Reshaping a minibinder's interface with the UPF0738 protein EM808_03440

The starting design is an 89-residue minibinder that lays its sheet against the strands of its target, the Bacillaceae UPF0738 protein EM808_03440. Nothing here has been assayed: all structures and effects on binding are model predictions.

Target sequence: MTEKLQILNAEIAETKVILKVDESYPVSQLTPKGQILVDSDSFAFIYIAEKEDEYIYIVLHKDIWPSIKEGLAANLKLYISNGNDNLELIDWKEEMEYLIDNIEGNGNYGEEMEQAVTSVFSK

Starting binder: GPEQVEAEFKSELLPENLKVIATAFVFGNGEVDMVAVFIYVDREGEEPKRPLGQFLVSVDEIVESKEEAKELAEEKAEELIEKVKDRFN

Modelled complex:
């Protein structure tokens, strides 16, 4: 089973978007990969990371998209945090901007996902 | 980690200039819980630069061989493509 890392909530802190995860999660063991996939059925963007040669799917569910939008607009860096350790999710802005534009522009990801993305990310 | 079993093919549901790369993630007990699907413009002899679509498909299947994993990856990719093909035509 591929491990899915759920985000508890998102915050904007000065120059960062902080995605909070469980306090016990070993954030410092993760290696961010800079790739994002679209899970239309779950209304989520999936950021790919690795831990000890295993893929970890960081689930960016639509509930946190308003914070993602704010971070994109303000050109902020994105982090996950367990309260003790922080990890920057590299290349996230370029990937997210491409996916949002692609989803809104031609609907490659299905009508419901397109509507959900548009409702949050449209300007 | 899980063995990645990749299938590269062209779908009859898509324009001829597109190719599909579908990867099944196969665990040691043969469980497959997802397929990653990428749709690219087929640039003969060149590395794809950026996919037109990059999807995660949830799956709950068991395979007994690499050949079955490839078939599953193709099957799940085609099911996804059926849902989105109108946007590519």
């Amino acid at each position: 089973m591929t491990e899915k890392l759920q985000i508890l909530n998102a915050e904007i802190a000065e120059t960062k978007v902080i995605l909070k995860v469980d306090e016990s999660y070993p954030v410092s063991q993760l290696t961010p990969k800079g790739q994002i996939l679209v899970d239309s059925d779950s209304f989520a963007f999936i950021y790919i990371a690795e831990k000890e040669d295993e893929y970890i799917y960081i689930v960016l569910h639509k509930d946190i998209w308003p914070s993602i939008k704010e971070g994109l607009a303000a050109n902020l860096k994105l982090y996950i945090s367990n309260g003790n350790d922080n990890l920057e999710l590299i290349d996230w802005k370029e990937e997210m901007e491409y996916l949002i534009d692609n989803i809104e522009g031609n609907g490659n990801y299905g009508e419901e996902m397109e509507q959900a993305v548009t409702s949050v990310f449209s300007k | 980690g899980p063995e990645q079993v990749e299938a590269e093919f062209k779908s009859e549901l898509l324009p001829e200039n597109l190719k599909v790369i579908a990867t099944a993630f196969v665990f040691g007990n043969g469980e497959v819980d997802m397929v990653a699907v990428f749709i690219y413009v087929d640039r003969e002899g060149e590395e794809p630069k950026r996919p037109l679509g990059q999807f995660l498909v949830s799956v709950d299947e068991i395979v007994e061989s690499k050949e079955e994993a490839k078939e599953l990856a193709e099957e799940k990719a085609e099911e996804l493509i059926e849902k989105v093909k109108d946007r590519f035509n």

Binder Q54 and L56, in strand 4, pair backbone to backbone with target V38. On one side, binder Q4, F25 and M34 meet target Y55 or Y57. On the other, binder V84, R87 and F88 reach from the helix to target N108. Each round alters the incumbent, the best design so far, and residues belong to the binder unless assigned to the target.

With F25W, P51Q and F88V in place in round 1, predicted binding falls. The model cannot place the variant with confidence, so its contacts are unknown. Tryptophan may crowd target Y55, where F25 rests, and valine may be too short to replace F88 against target N108.

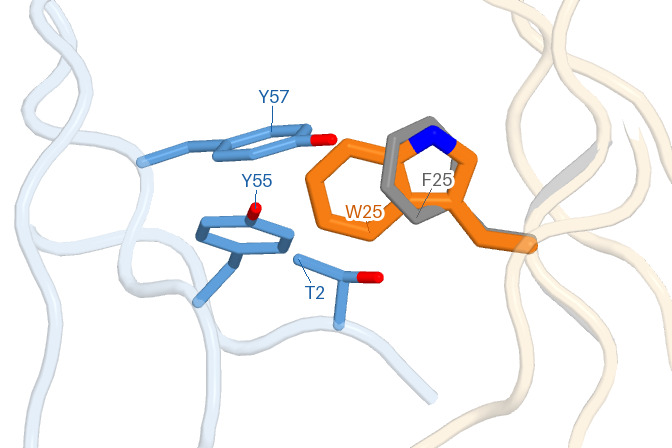
F25W, overlaid on the earlier pose near target T2, Y55 and Y57, with the old side chain gray, the new one orange and target residues blue. These views use one predicted model apiece and draw its polar contacts as dashes; the description keeps to bonds found in a majority of the models.

In the P2S, D33I and R87D variant of round 2, the binder's modelled hold on the target is weaker. No reliable pose emerges. R87 originally lies against target G107 and N108 and forms a salt bridge with target E114, so a short, negatively charged aspartate is plausibly a poor replacement.

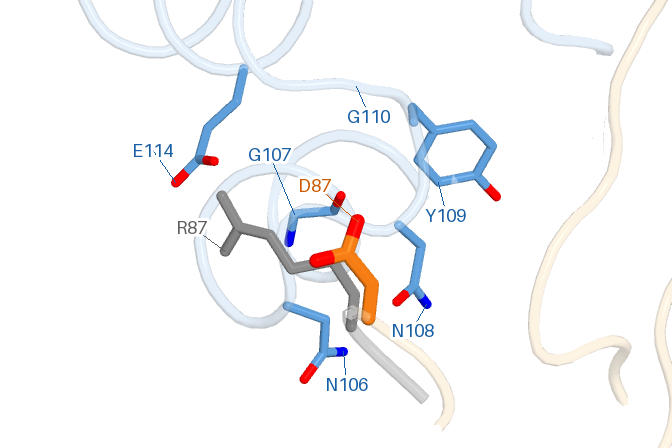
R87D beside target G107, N108 and E114.

Provided G1D, F38I and L52F are present, as in round 3, the hold is expected to loosen greatly. In the incumbent, F38 touches target L37, while G1 and L52 bond through their backbones. Such bonds need no particular side chain, and without a dependable new pose the contacts leave this large loss unexplained.

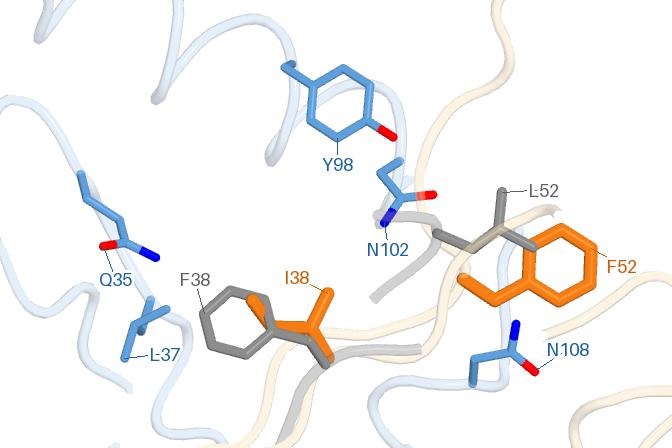
L52F and F38I among target L37, Y98, N102 and N108.

Our calculations for round 4 indicate that R50E, L52A and V84M strongly disfavor complex formation. The binder's placement becomes uncertain. R50E puts an acid where a loop arginine pairs with target E95, which suggests repulsion, although the smaller side chain at 52 and the longer one at 84 may also contribute.

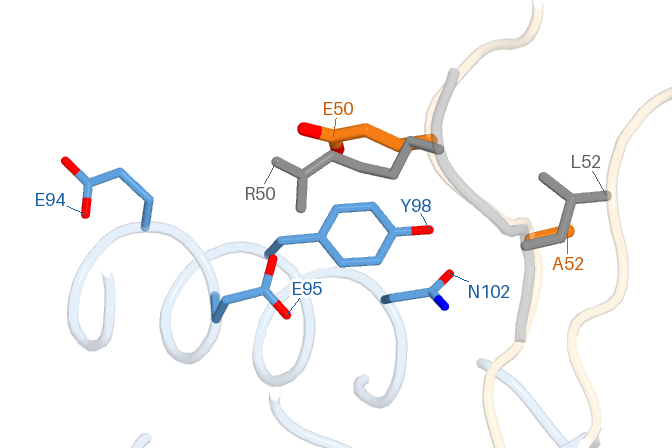
L52A and R50E near target E94, E95, Y98 and N102.

Round 5 evaluates R50K, F55I and L56I, and the predicted effect on binding is highly favorable. The pose shifts. K50 pairs with target D101 in place of E95 and lies along target Y98 and N102. I56 stays against target L37 and D39 but gives up leucine's other contacts, and I55 has no stable partner. Elsewhere, P2 gains target E50 and D53 as F27 leaves target M1 and T2. The strand-favoring isoleucines may support this new seating, but no substitution is tested alone. All three pass into the new incumbent.

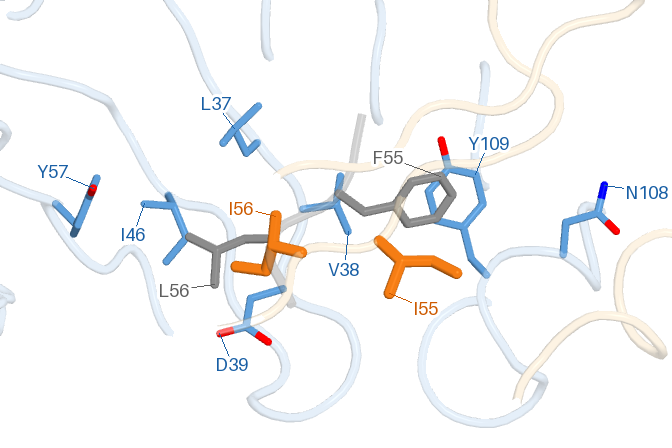
L56I and F55I with target L37, V38, D39, N108 and Y109.

With F25L, K50S and R87A in place in round 6, computed binding falls sharply. No trustworthy pose remains. In the incumbent, F25 projects from strand 2 onto target L37, I48 and Y55, a hydrophobic patch that leucine may cover less fully. The other substitutions shorten side chains that reach target D101 and N108.

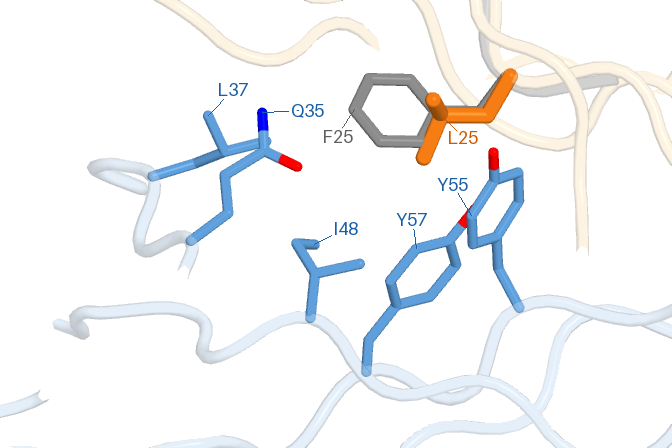
F25L, overlaid on the earlier pose, facing target L37, I48 and Y55.

In the Q4N, Q54N and D60A variant of round 7, the predicted hold is much weaker. The model finds no convincing arrangement. Q4 hydrogen-bonds to target Q35, and Q54 to the backbone of target V38. Asparagine keeps the amide but is one methylene shorter, so it may miss these partners. D60 only grazes target M1.

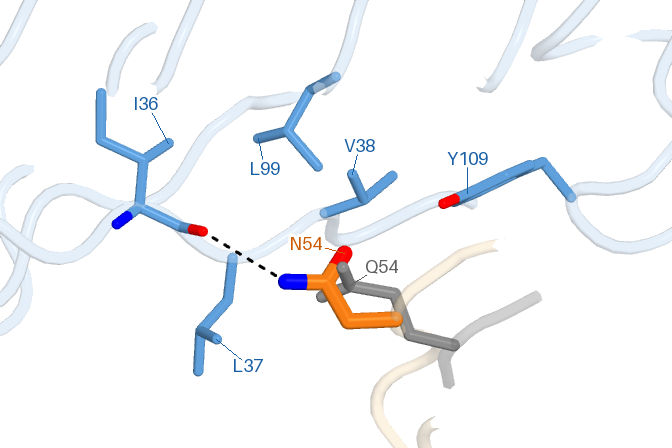
Q54N near target I36, V38, L99 and Y109.

Provided K49I, I56L and D60L are present, as in round 8, the modelled hold loosens markedly. The pose is unresolved, and the old contacts explain little: K49 and D60 hardly meet the target, and leucine at 56 is the starting residue. Either the two newly hydrophobic loop positions or the loss of isoleucine's fit against target L37 and D39 could be responsible.

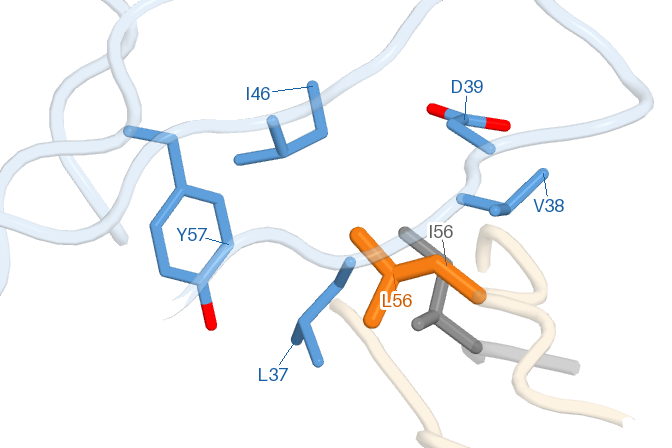
I56L beside target L37, D39, I46 and Y57.

Our calculations for round 9 indicate that G28N, M34L and R87T weigh heavily against complex formation. The variant cannot be positioned reliably. M34 lies on target L37 and Y57, and R87 on target N108, so branched replacements may lack the reach of these long, flexible side chains. G28 bonds to target D53 through its backbone.

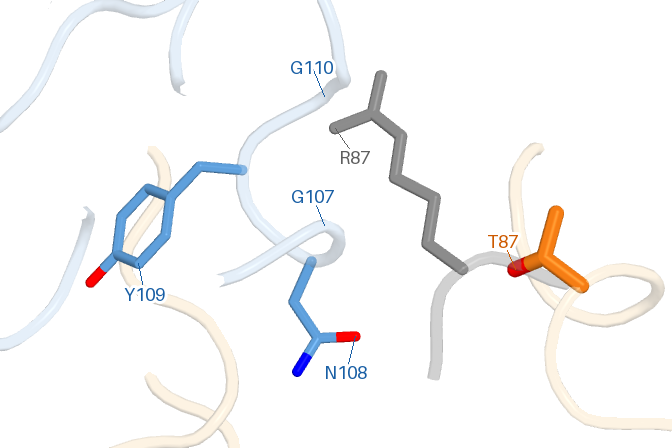
R87T, overlaid on the earlier pose, near target G107, N108 and Y109.

Round 10 evaluates Q4M, F25L and R87Q, and the prediction is strongly unfavorable. There is no secure pose to inspect, but methionine cannot reproduce the amide's hydrogen bond to target Q35. F25L again accompanies the loss of R87, as in round 6, so their effects cannot be separated.

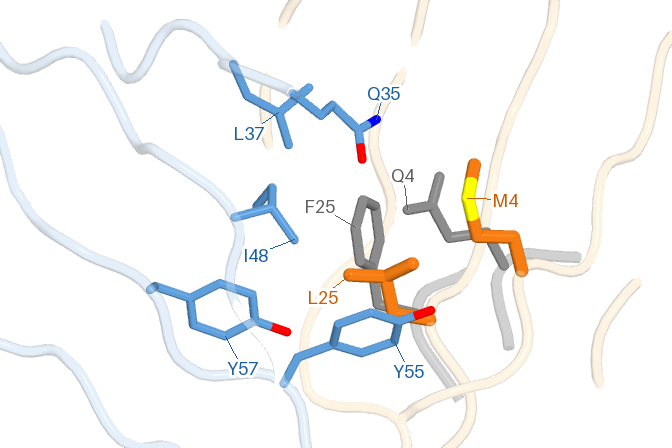
F25L and Q4M, overlaid on the earlier pose, with target Q35, L37, I48 and Y55.

With G1I, P2R and Q54I in place in round 11, predicted binding drops steeply. The binder's position is left in doubt. In the incumbent, P2 nestles among target E50, D53, E54 and Y55, where arginine offers complementary charge but perhaps an awkward shape. Q54I also removes the amide that bonds to target V38.

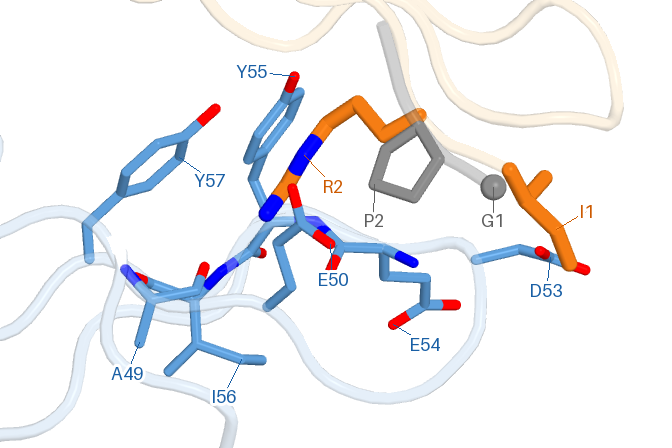
P2R and G1I beside target E50, D53, E54 and Y55.

In the K50M, P51I and L52D variant of round 12, the computed hold is far weaker. No pose is well supported. This stretch normally follows a target helix, with backbone bonds from P51 to target N102 and from L52 to target N106 and N108. Losing proline may reshape it, and a more negative charge may be unwelcome near target D101.

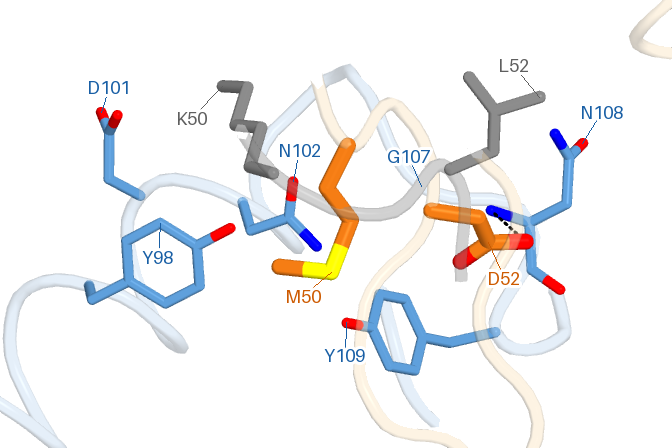
K50M and L52D near target Y98, D101, N102 and N108.

Provided P2V, E3V and I56W are present, as in round 13, the hold is expected to slacken greatly. Both valines keep their predecessors' contacts. W56 remains on target D39 and bonds to the backbone of target V38, but no longer packs against target L37, and E31 leaves target M1. The bulky indole may fit this strand surface less well than isoleucine.

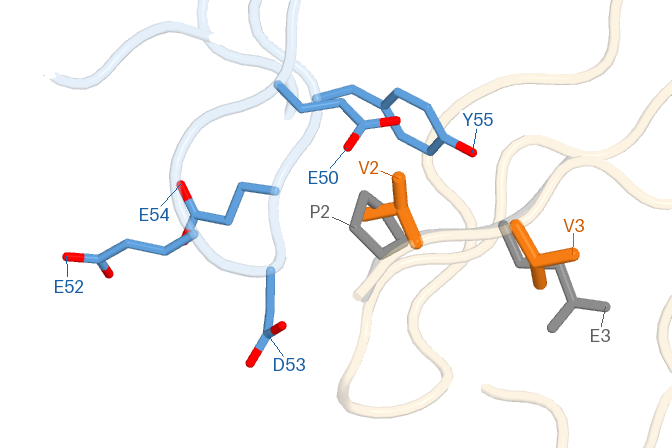
P2V and E3V with target E50, D53, E54 and Y55.

Our calculations for round 14 indicate that F27N, D33G and I55F favor complex formation. N27 stays against target E54 and exchanges ring packing on target Y55 for a hydrogen bond to its backbone. The restored F55 meets target Y109. G33 gives up hydrogen bonds to target T2 and Y57, while E31 gains one to the backbone of target M1 and A36 reaches target L37. The new contacts apparently outweigh the losses, although the credit cannot be divided. This variant becomes the incumbent.

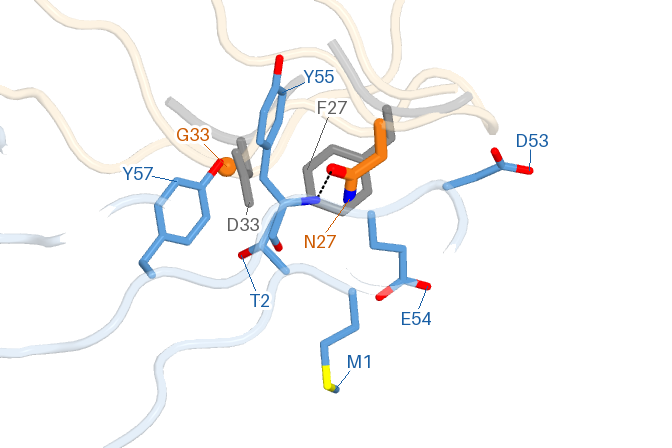
F27N and D33G among target M1, T2, E54, Y55 and Y57.

Round 15 evaluates E3R, G33N and K50H, and the predicted effect is about neutral. R3 keeps the backbone bond to target Y55, and N33 touches target E3. H50 rests on target Y98 without lysine's salt bridge to target D101, which suggests that the bridge is dispensable or compensated here. The incumbent stays.

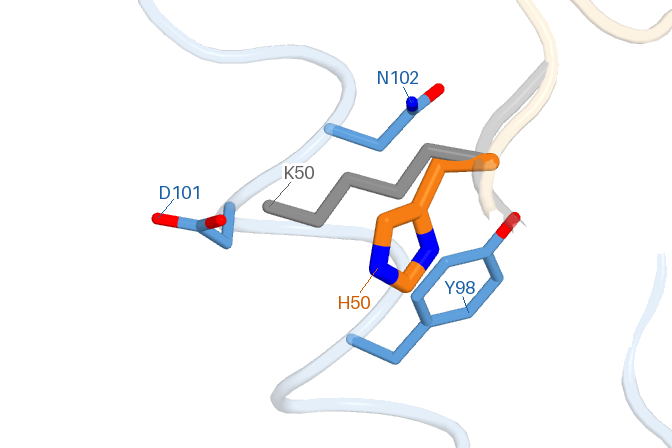
K50H beside target Y98, D101 and N102.

With Q4N, E31Y and F88S in place in round 16, modelled binding falls a long way. N4 loses the bonds to target Q35 and Y55, Y31 touches target M1 without bonding to it, and S88 loses steady contact with target N108. The pose shifts, drawing P2 away from target E50, E54 and Y55. Weakening both ends of the interface probably accounts for the decline.

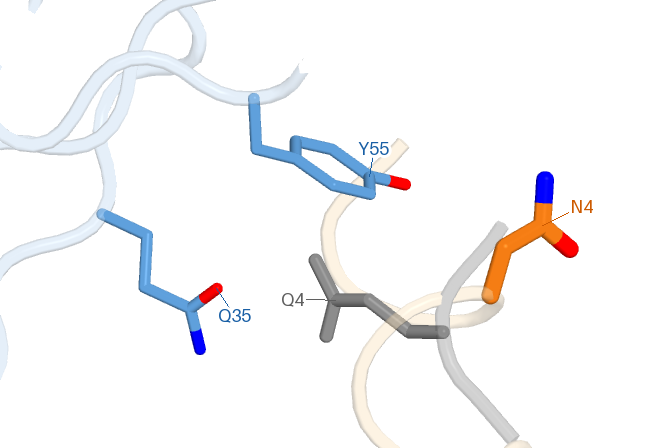
Q4N near target Q35 and Y55.

In the G28Y, F38L and Q54E variant of round 17, the predicted hold is essentially unchanged. Y28 preserves the backbone bond to target D53 and adds packing there, while L38 gives up only a marginal contact with target L37. Binder E54 still lies against target V38 and Y109, suggesting that glutamine's length and shape matter more than its neutrality. The incumbent is retained.

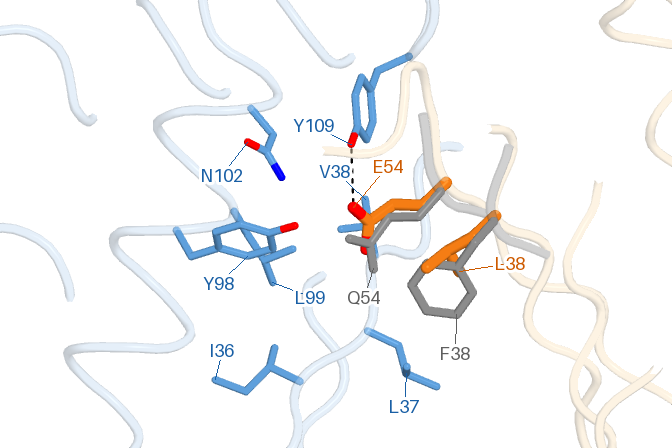
Q54E and F38L with target L37, V38, L99 and Y109.

Provided N27L, F38A and L52T are present, as in round 18, the computed hold loosens. L27 touches target E54 and Y55 but cannot make asparagine's side-chain hydrogen bond, a possible cause of the decline. A38 has no stable contact. T52 adds a bond to target N108, yet this and gains elsewhere seem insufficient, with P51 losing its bond to target N102.

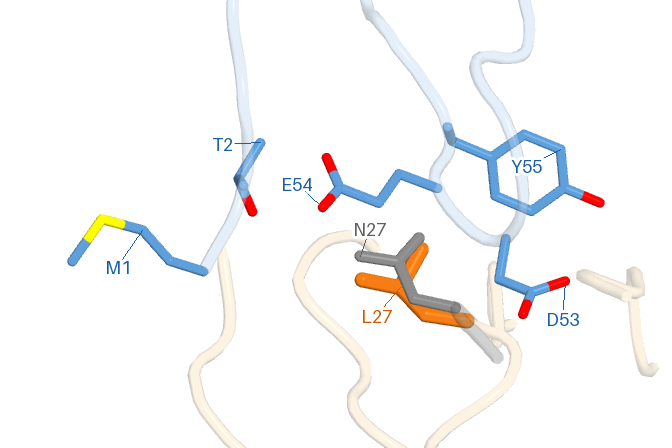
N27L beside target D53, E54 and Y55.

Round 19 evaluates P2H, R87V and F88H, and the prediction is unfavorable. H2 gains a hydrogen bond to target E50, while binder E3 loses its own to target Y55. V87 only brushes target N108, and H88 bonds to that residue through its backbone instead of packing against it. Reduced cover of target N108 by the helix is a plausible cost.

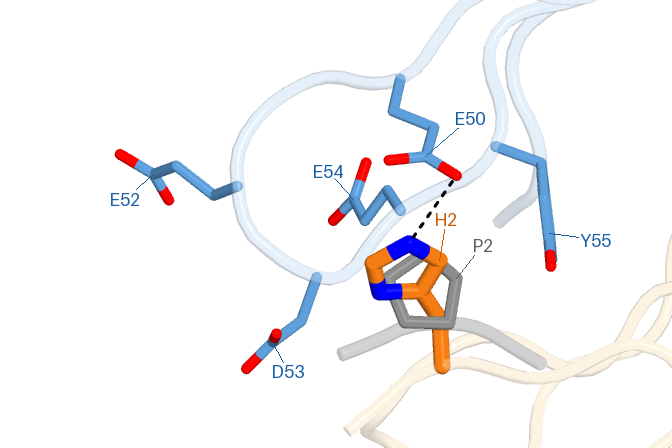
P2H among target E50, D53, E54 and Y55.

The best design overall is that of round 14, which has a confidently modelled interface and is predicted to bind far better than the start. It carries F27N, D33G, R50K and L56I, with position 55 returned to phenylalanine.

Final binder: GPEQVEAEFKSELLPENLKVIATAFVNGNGEVGMVAVFIYVDREGEEPKKPLGQFIVSVDEIVESKEEAKELAEEKAEELIEKVKDRFN

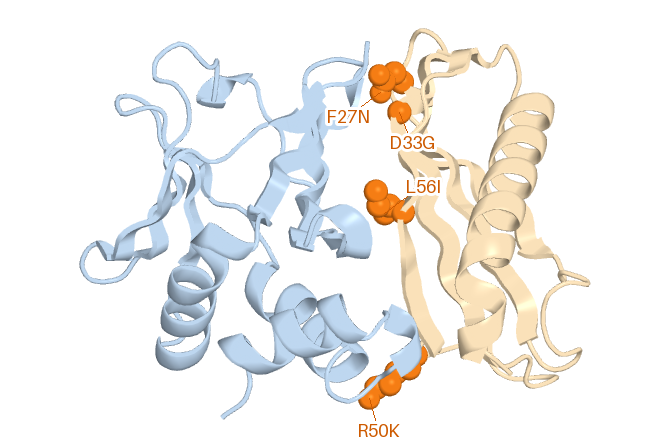
The final complex, with the target pale blue, the binder pale orange and side chains that differ from the start shown as orange spheres.

Because the substitutions come in groups, the preferences at single positions remain inferences. At the center, the predictions favor hydrophobic cover for target L37, supplied by phenylalanine at 25 and isoleucine at 56, with M34 nearby on target Y57. Around it they favor polar groups of suitable reach: glutamine at 4 for target Q35, asparagine at 27 for the backbone of target Y55, and glutamine or glutamate at 54 against target V38 and Y109. At one end, P2 fits the target's acidic turn and E31 meets target M1. At the other, they favor lysine or histidine at 50, the backbone bonds of P51 and L52, F55 on target Y109, and the large side chains of R87 and F88 on target N108.

Positions 3, 28, 33 and 38 appear more tolerant, each changing in a variant whose predicted binding stays level. The predictions favor avoiding shorter amides at 4 and 54, leucine or tryptophan at 25, tryptophan at 56, acids at 50 and 52, and smaller side chains at 87 and 88.